The site on this bacterial gene transfer agent family protein posed a problem of mixed chemistry: a small, mostly helical hydrophobic patch of proline, alanine, leucine and isoleucine, bordered by arginines, lysines and glutamates. A binder had to cover the nonpolar middle while accommodating the charged rim.

Target sequence: MRDARIELDWADGTYSFRLAWSQLAELQEKCDAGPYVVLDRLRTHQWRVEDISSVIRIGLIGGGLEPAKALILTRRYVEDRPPLESVAYAVGILTAGLMGAPDEPLGEGEAPSPSETASTISPTENSGLAPSTEPEPQ

Starting minibinder, 93 residues: SSKLKEFVEFLQELIEIYEKQEEKMSDEEQKEAAKKYEKQFEQLGDFFGEEAKEGGDDEEDIRRIRVRRRVEEVDGRLRISFEIVFEDEEDDD

Co-folded model of the target and the binder:
């Protein structure tokens, strides 16, 4: 199943993270922002520290870790350390949650197949009628 | 203190996690889950008690915080929830 789960070497071992629909809703509540906004904040260095810790904590619990352990690990390996050490993990976890498993998101087909509509754009060019106004003569 | 505040925040968050999972449980499943979560509340207390020793002196305050089960009837169904209470003179257990 590829529903947003990712395994990462993190902290003191290897952990499974999962941000499916319910986890994303919880993240949205905790960060007071939609999950894509949170991802954008993380990627553009506009994050709040809670964005980082919430992605990791909620992801751990969604991945099946005992909640008390998730809280303790997040305290020890995220909150007690410089925030920049954890940002990349948060980005990876949230990206997987929003796109599906990283190595197969495209296998979902729906993204590329629908982008076939985008290829009709090229036909735009294929229409040949293409912007004769700017007849490449330019 | 900041350790005490963090402990309470973690307890609150753990309670919220339980409540989301519990909504779909039968009465018997709720009772079993409540036992598992009570053990986790104790794990958090142990963790924060140890951290208080290192950072200062809040261990006794942390031990005064209890998570109490609440059992209510909502629309004819049993609902088990948890409440954080600050108590003096709790028992040895």

At the start, the binder's first helix laid F10, L14 and I17 against the patch, and its second helix added L44 and F47. Binder glutamates reached out to target K30, R57 and R75. Each mutant was made from the best design so far, the incumbent, and compared with it. All structures and outcomes here are computed predictions, untested by experiment.

## Mutant 1: F47Y+R69Q

For this binder, F47Y+R69Q was predicted to help binding greatly. On the second helix, Y47 kept the phenylalanine's packing against target I72 and R75 and added a hydrogen bond to R75. Binder position 69, on a strand, had no lasting target contact as either residue. The new hydroxyl was thus the likelier cause, though it was not tested alone. Both edits were carried forward.

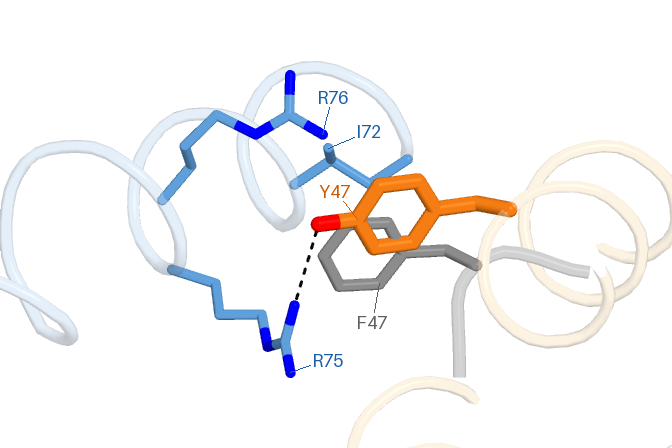
F47Y beside target I72, R75 and R76, with the old side chain gray, the new one orange and target residues blue. The close-ups each come from a single predicted structure, whose polar contacts are dashed; a bond that most other predictions lack is treated as absent in the text.

## Mutant 2: Q43M+Q69R

According to the structural model, Q43M+Q69R decreased binding. On the second helix, Q43 had only grazed target E66, A68 and K69, whereas methionine settled against A68, K69 and I72. The binder's restored R69 remained out of contact. The added packing did not explain the decline, and the incumbent stayed.

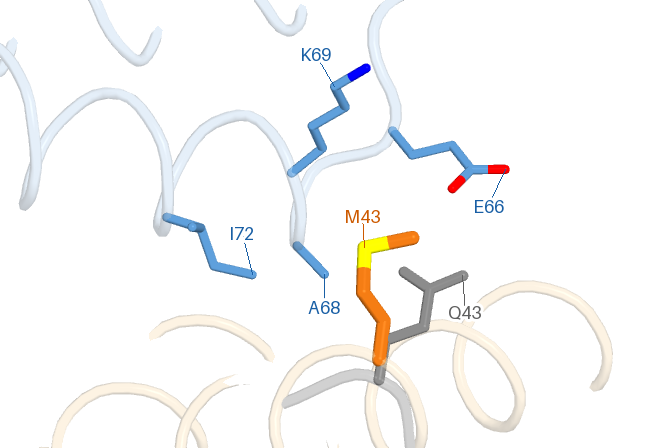
Q43M beside target E66, A68, K69 and I72.

## Mutant 3: E13L+L44A

Engineered into the incumbent, E13L+L44A loosened predicted binding severely. E13, on the first helix, had formed salt bridges with target K30 and R57 and leaned on L71, while binder L44 had covered target A68 and I72. The mutant could not be placed reliably. Lost polarity at the rim, lost bulk over the patch, or both may have been responsible.

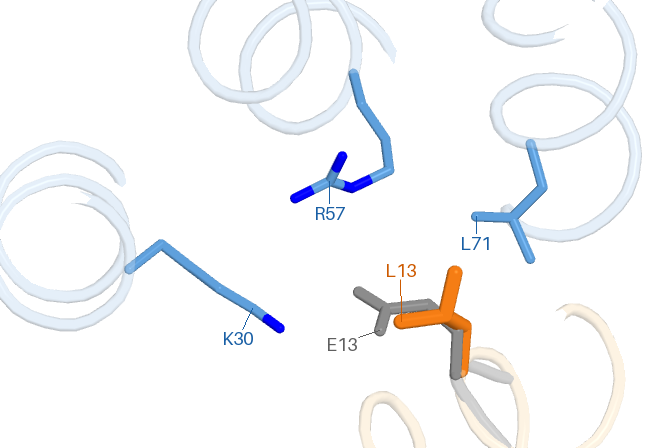
E13L laid onto the incumbent's pose, with target K30, R57 and L71.

## Mutant 4: Y37S+Q40E

The Y37S+Q40E mutant's modelled engagement with the target faded sharply. On the second helix, serine gave up Y37's light touch on target P67. Like Q40, E40 packed against target E66 and A68 and hydrogen-bonded to the A68 backbone, but it brought a negative charge close to E66. Binder E6 also stopped packing against target R75. Repulsion was a plausible cause, although the lost ring could have contributed.

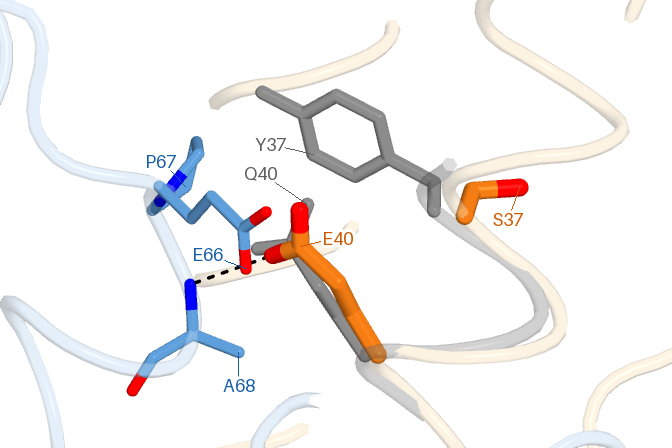
Q40E and Y37S near target E66, P67 and A68, with the old binder laid onto the new pose.

## Mutant 5: L14F+K20R

With L14F+K20R in place, the binder was predicted to underperform the incumbent by a wide margin. L14 had nestled among target P67, A68 and L71, and K20, further along the binder's first helix, had paired with target E29. The binder now sat differently, with F14 against target H45 and L84 and its R20 unengaged. The aromatic ring may have been too bulky for the leucine's place.

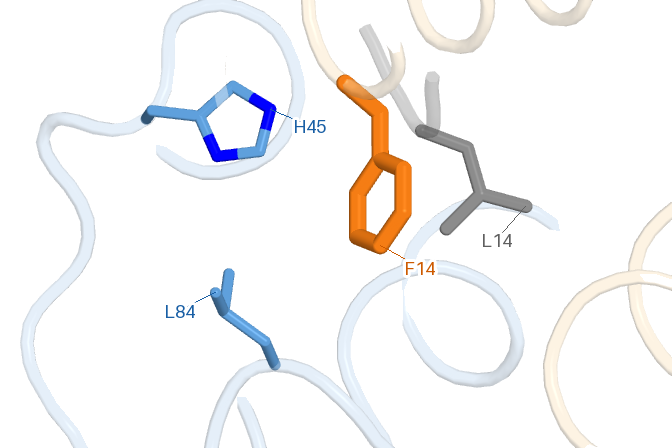
L14F near target H45 and L84, with the old binder laid onto the new pose.

## Mutant 6: K3Q+L14I

The verdict on K3Q+L14I was far worse predicted binding. Replacing K3 on the first helix removed a positive charge near target R75, ordinarily a relief. Yet the binder adopted another pose, with Q3 on target M99 and I14 on target H45, away from the patch. Isoleucine branches closer to the backbone than leucine and perhaps fitted the original site poorly.

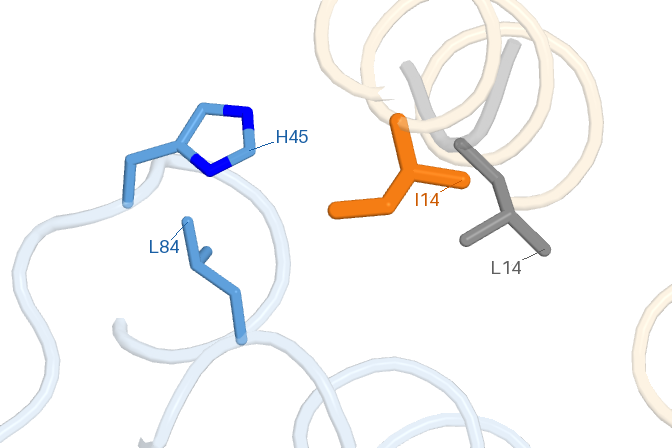
L14I near target H45 and L84, with the old binder laid onto the new pose.

## Mutant 7: L14I+K20Y

For this binder, L14I+K20Y was expected to hinder binding greatly. The edits replaced the leucine on target P67, A68 and L71 and the lysine paired with target E29, and no credible arrangement emerged. A second setback with isoleucine suggested that shape mattered at binder position 14, though each had involved a companion edit.

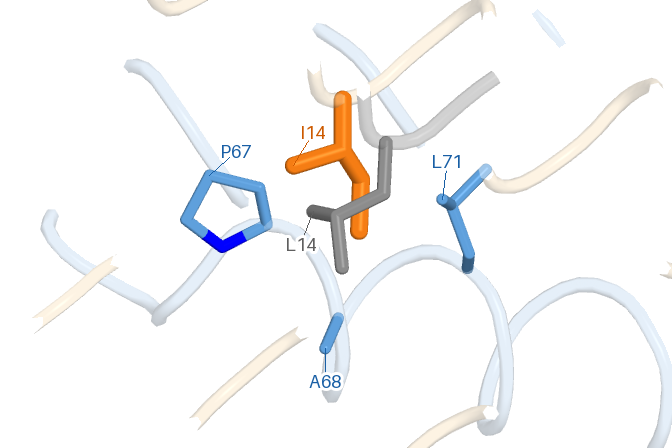
L14I beside target P67, A68 and L71.

## Mutant 8: Q40H+L44T

According to the model, Q40H+L44T decreased binding steeply. Both original residues had converged on target A68, Q40 bonding to its backbone and L44 packing against it and I72. The mutant's position was uncertain. Histidine may have lacked glutamine's flexible reach, and small, polar threonine would probably have covered the patch less well than leucine.

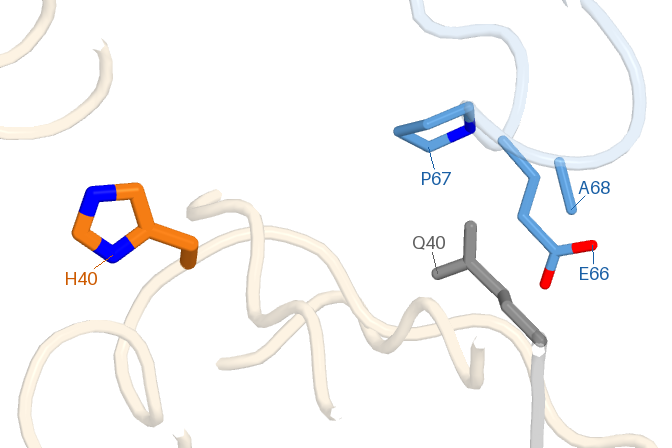
Q40H laid onto the incumbent's pose, with target E66, P67 and A68.

## Mutant 9: E6D+K20G

Introduced into the incumbent, E6D+K20G greatly loosened computed binding. E6, on the first helix, had lain against target R75 in a salt bridge; the shorter aspartate merely brushed target R43. Glycine lost the bridge to target E29 and may have destabilized the helix. The pose shifted, separating binder L14 from target A68 and breaking binder Y47's hydrogen bond to target R75.

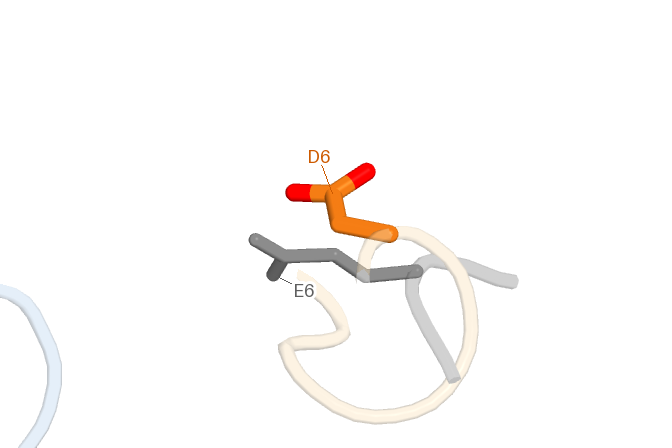
E6D with the old binder laid onto the new pose and no target residue near enough to draw.

## Mutant 10: Y47W+F48Y

The Y47W+F48Y mutant's predicted engagement fell away sharply. Binder Y47 had packed against target I72 and R75 and bonded to the latter, which neighboring binder F48 only skimmed. No dependable pose was found. Tryptophan's larger ring and differently placed donor may have spoiled that fit, but the added hydroxyl at 48 could not be excluded.

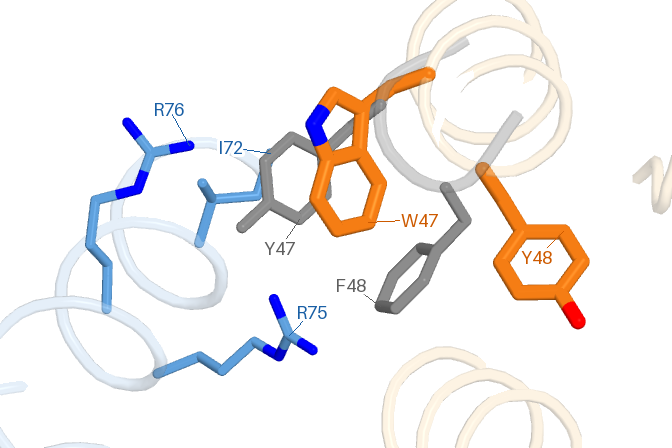
Y47W and F48Y laid onto the incumbent's pose, with target I72, R75 and R76.

## Mutant 11: L44I+E51K

With L44I+E51K in place, the modelled binder fell far short of the incumbent. E51, on the second helix, had formed a salt bridge with target R75, so lysine would have turned attraction into repulsion. Isoleucine also changed the shape presented to target A68 and I72. Without a trustworthy pose, either explanation remained an inference.

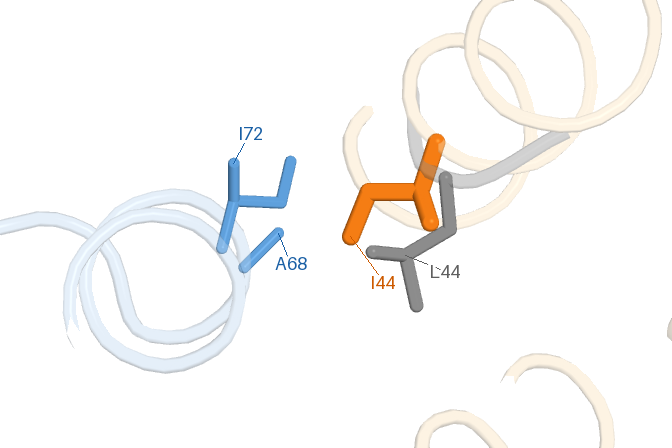
L44I laid onto the incumbent's pose, with target A68 and I72.

## Mutant 12: E13L+L14W

As for E13L+L14W, it was predicted to bind far worse. Leucine removed the charge facing target K30 and R57, while tryptophan demanded much more room against target P67, A68 and L71. The model settled on no clear placement. Crowding would fit the earlier phenylalanine result, although E13L had also appeared in a poor mutant.

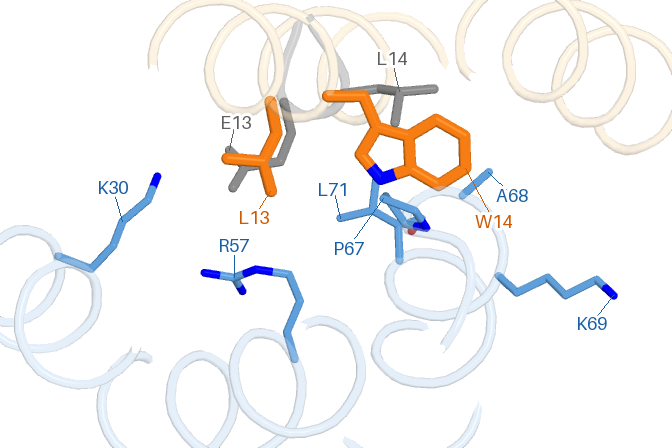
E13L and L14W laid onto the incumbent's pose, with target K30, R57, P67, A68 and L71.

## Mutant 13: E13D+Q40K

For this binder, E13D+Q40K strongly hindered predicted binding. Aspartate kept the charge but shortened the reach toward target K30, R57 and L71. Lysine might have complemented target E66, but it replaced the amide bonded to the A68 backbone. The complex was too uncertain to interpret, though the result hinted that suitable charge alone was insufficient.

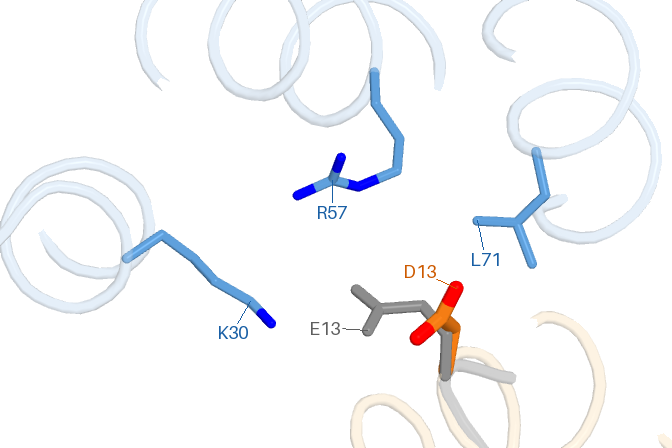
E13D laid onto the incumbent's pose, with target K30, R57 and L71.

## Mutant 14: F10M+K20R

According to the structural model, F10M+K20R increased binding. Flexible methionine took over the phenylalanine's packing against target L71 and R75. Arginine kept the bridge to target E29 and also lay against E26 and paired with it, while binder E6 lost its packing on target R75. The broader guanidinium group plausibly suited this acidic edge, which would point to L14F as the trouble in mutant 5. Neither edit was isolated, and both were carried forward.

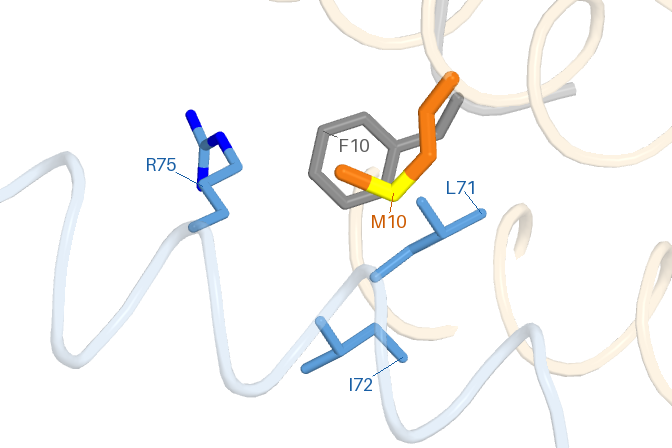
F10M beside target L71, I72 and R75.

## Mutant 15: M10R+Y47Q

Built into the new incumbent, M10R+Y47Q loosened modelled binding drastically. Binder M10 and Y47 had both rested on target R75, and on L71 and I72 respectively. No convincing pose remained. Arginine would have put positive charge beside target R75, and glutamine, although able to hydrogen-bond, lacked the ring's broad packing surface.

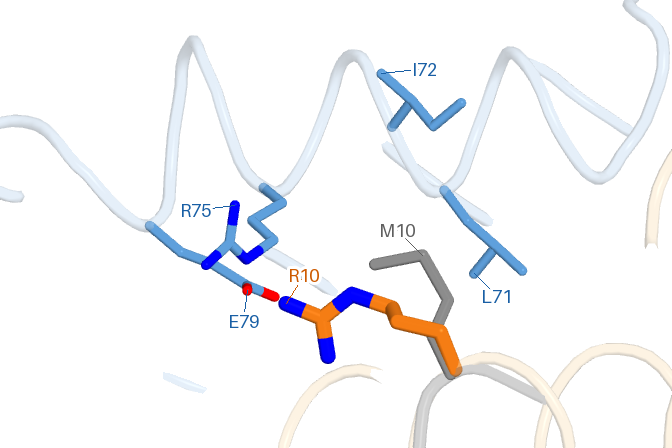
M10R laid onto the incumbent's pose, with target L71, I72, R75 and E79.

## Mutant 16: E6Q+E13Q

The E6Q+E13Q mutant's predicted engagement remained about steady. Binder Q6 traded a salt bridge with target R75 for a hydrogen bond, and binder Q13 lost target R57 but stayed against L71. These charges therefore seemed dispensable when length and polarity were preserved. The incumbent was retained.

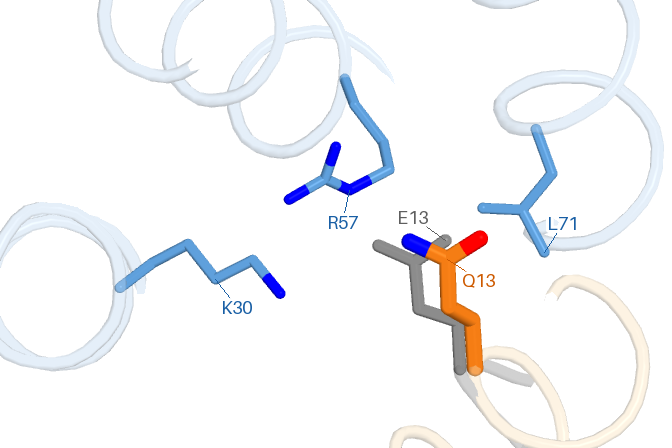
E13Q beside target K30, R57 and L71.

## Mutant 17: K36S+D91E

With K36S+D91E in place, the binder was predicted to outperform the incumbent. Position 36 lay on its second helix and position 91 in a loop, and neither held a persistent target contact before or after. The contacts did not explain the gain. Both edits were carried forward.

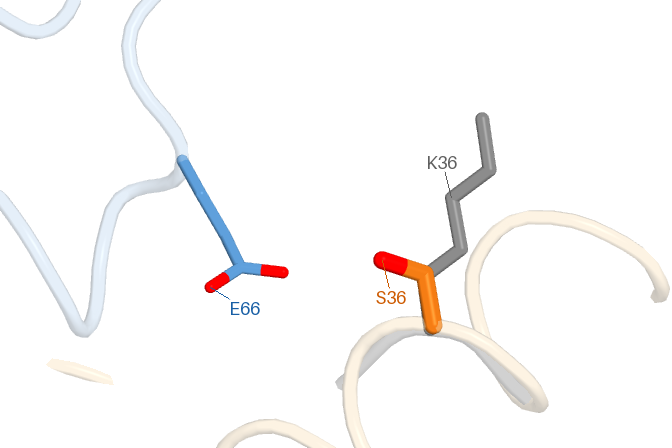
K36S with target E66.

## Mutant 18: L44Y+Y47W

The prediction for L44Y+Y47W was much weaker binding. Binder Y44 still touched target I72 but no longer A68, and binder W47 packed against target I72 and R75 without the hydrogen bond. Elsewhere, binder Q43 lost its packing on target I72, while binder E6 regained packing on target R75. The larger rings apparently fitted less well, and the edits were dropped.

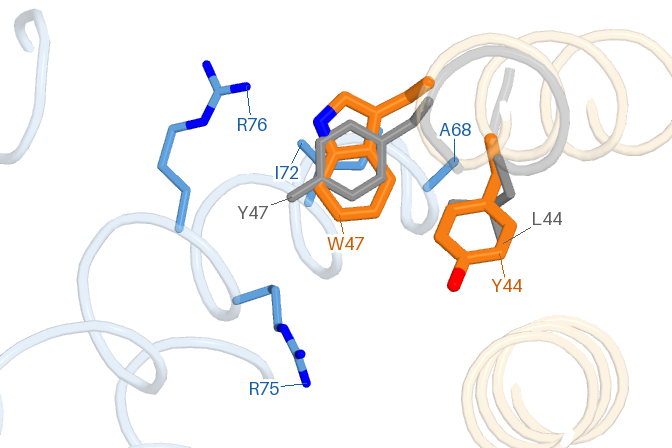
Y47W and L44Y beside target A68, I72, R75 and R76.

## Mutant 19: L14A+R20H

For this binder, L14A+R20H was computed to hinder binding severely. Alanine removed most of the side chain covering target P67, A68 and L71. Histidine, shorter than arginine and mostly neutral, was unlikely to maintain the salt bridge to target E26. The mutant had no well-defined placement, and either loss could have mattered.

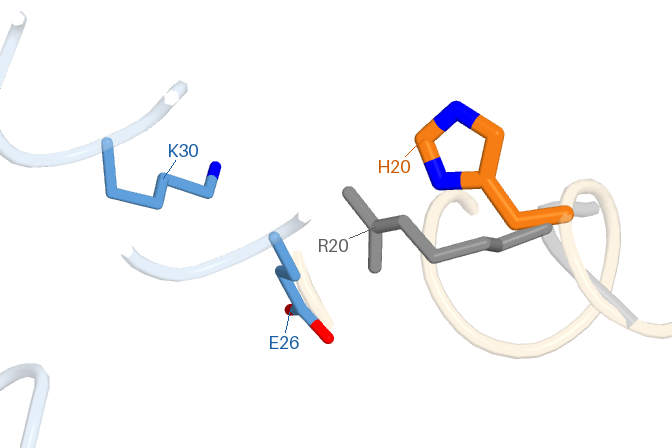
R20H laid onto the incumbent's pose, with target E26 and K30.

## What the target wanted

The best design was mutant 17, carrying F10M+K20R+K36S+F47Y+R69Q+D91E. It was predicted to bind far better than the start, with a confidently modelled interface.

Final sequence: SSKLKEFVEMLQELIEIYERQEEKMSDEEQKEAAKSYEKQFEQLGDYFGEEAKEGGDDEEDIRRIRVRQRVEEVDGRLRISFEIVFEDEEEDD

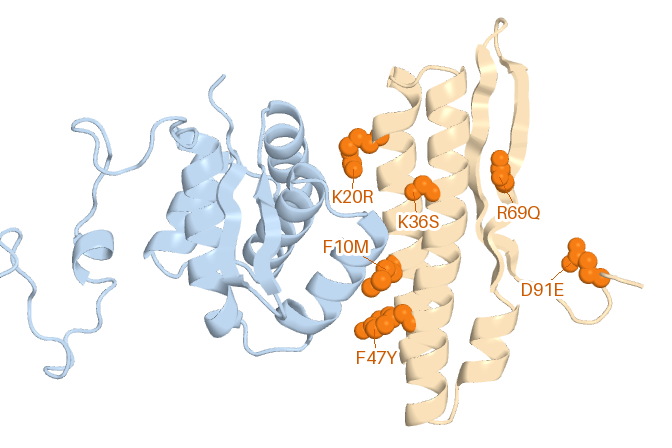
The final complex, with the target pale blue, the binder pale orange and side chains that differ from the start as orange spheres.

The predictions favored medium-sized aliphatic side chains over the patch. Binder L14 covered target P67, A68 and L71, binder I17 met target I61, P67 and L71, and binder L44 spanned target A68 and I72. Every mutant that replaced either leucine fared far worse, whether with a larger, smaller or differently branched residue, although each carried a second edit.

Around target R75, they favored nonpolar packing from binder M10 and F48, a hydrogen-bonding tyrosine at 47 and a glutamate at 51. Across the patch, binder Q40 offered a neutral amide to the target's A68 backbone. At the rim, binder R20 paired with target E26 despite lying near target K30, which binder E16 engaged. Binder positions 6 and 13 accepted glutamate or glutamine.

The changes to avoid, on these predictions, were reshaping the central leucines, putting tryptophan at 47, shortening the polar rim residues, and introducing like charges beside target R75 or E66.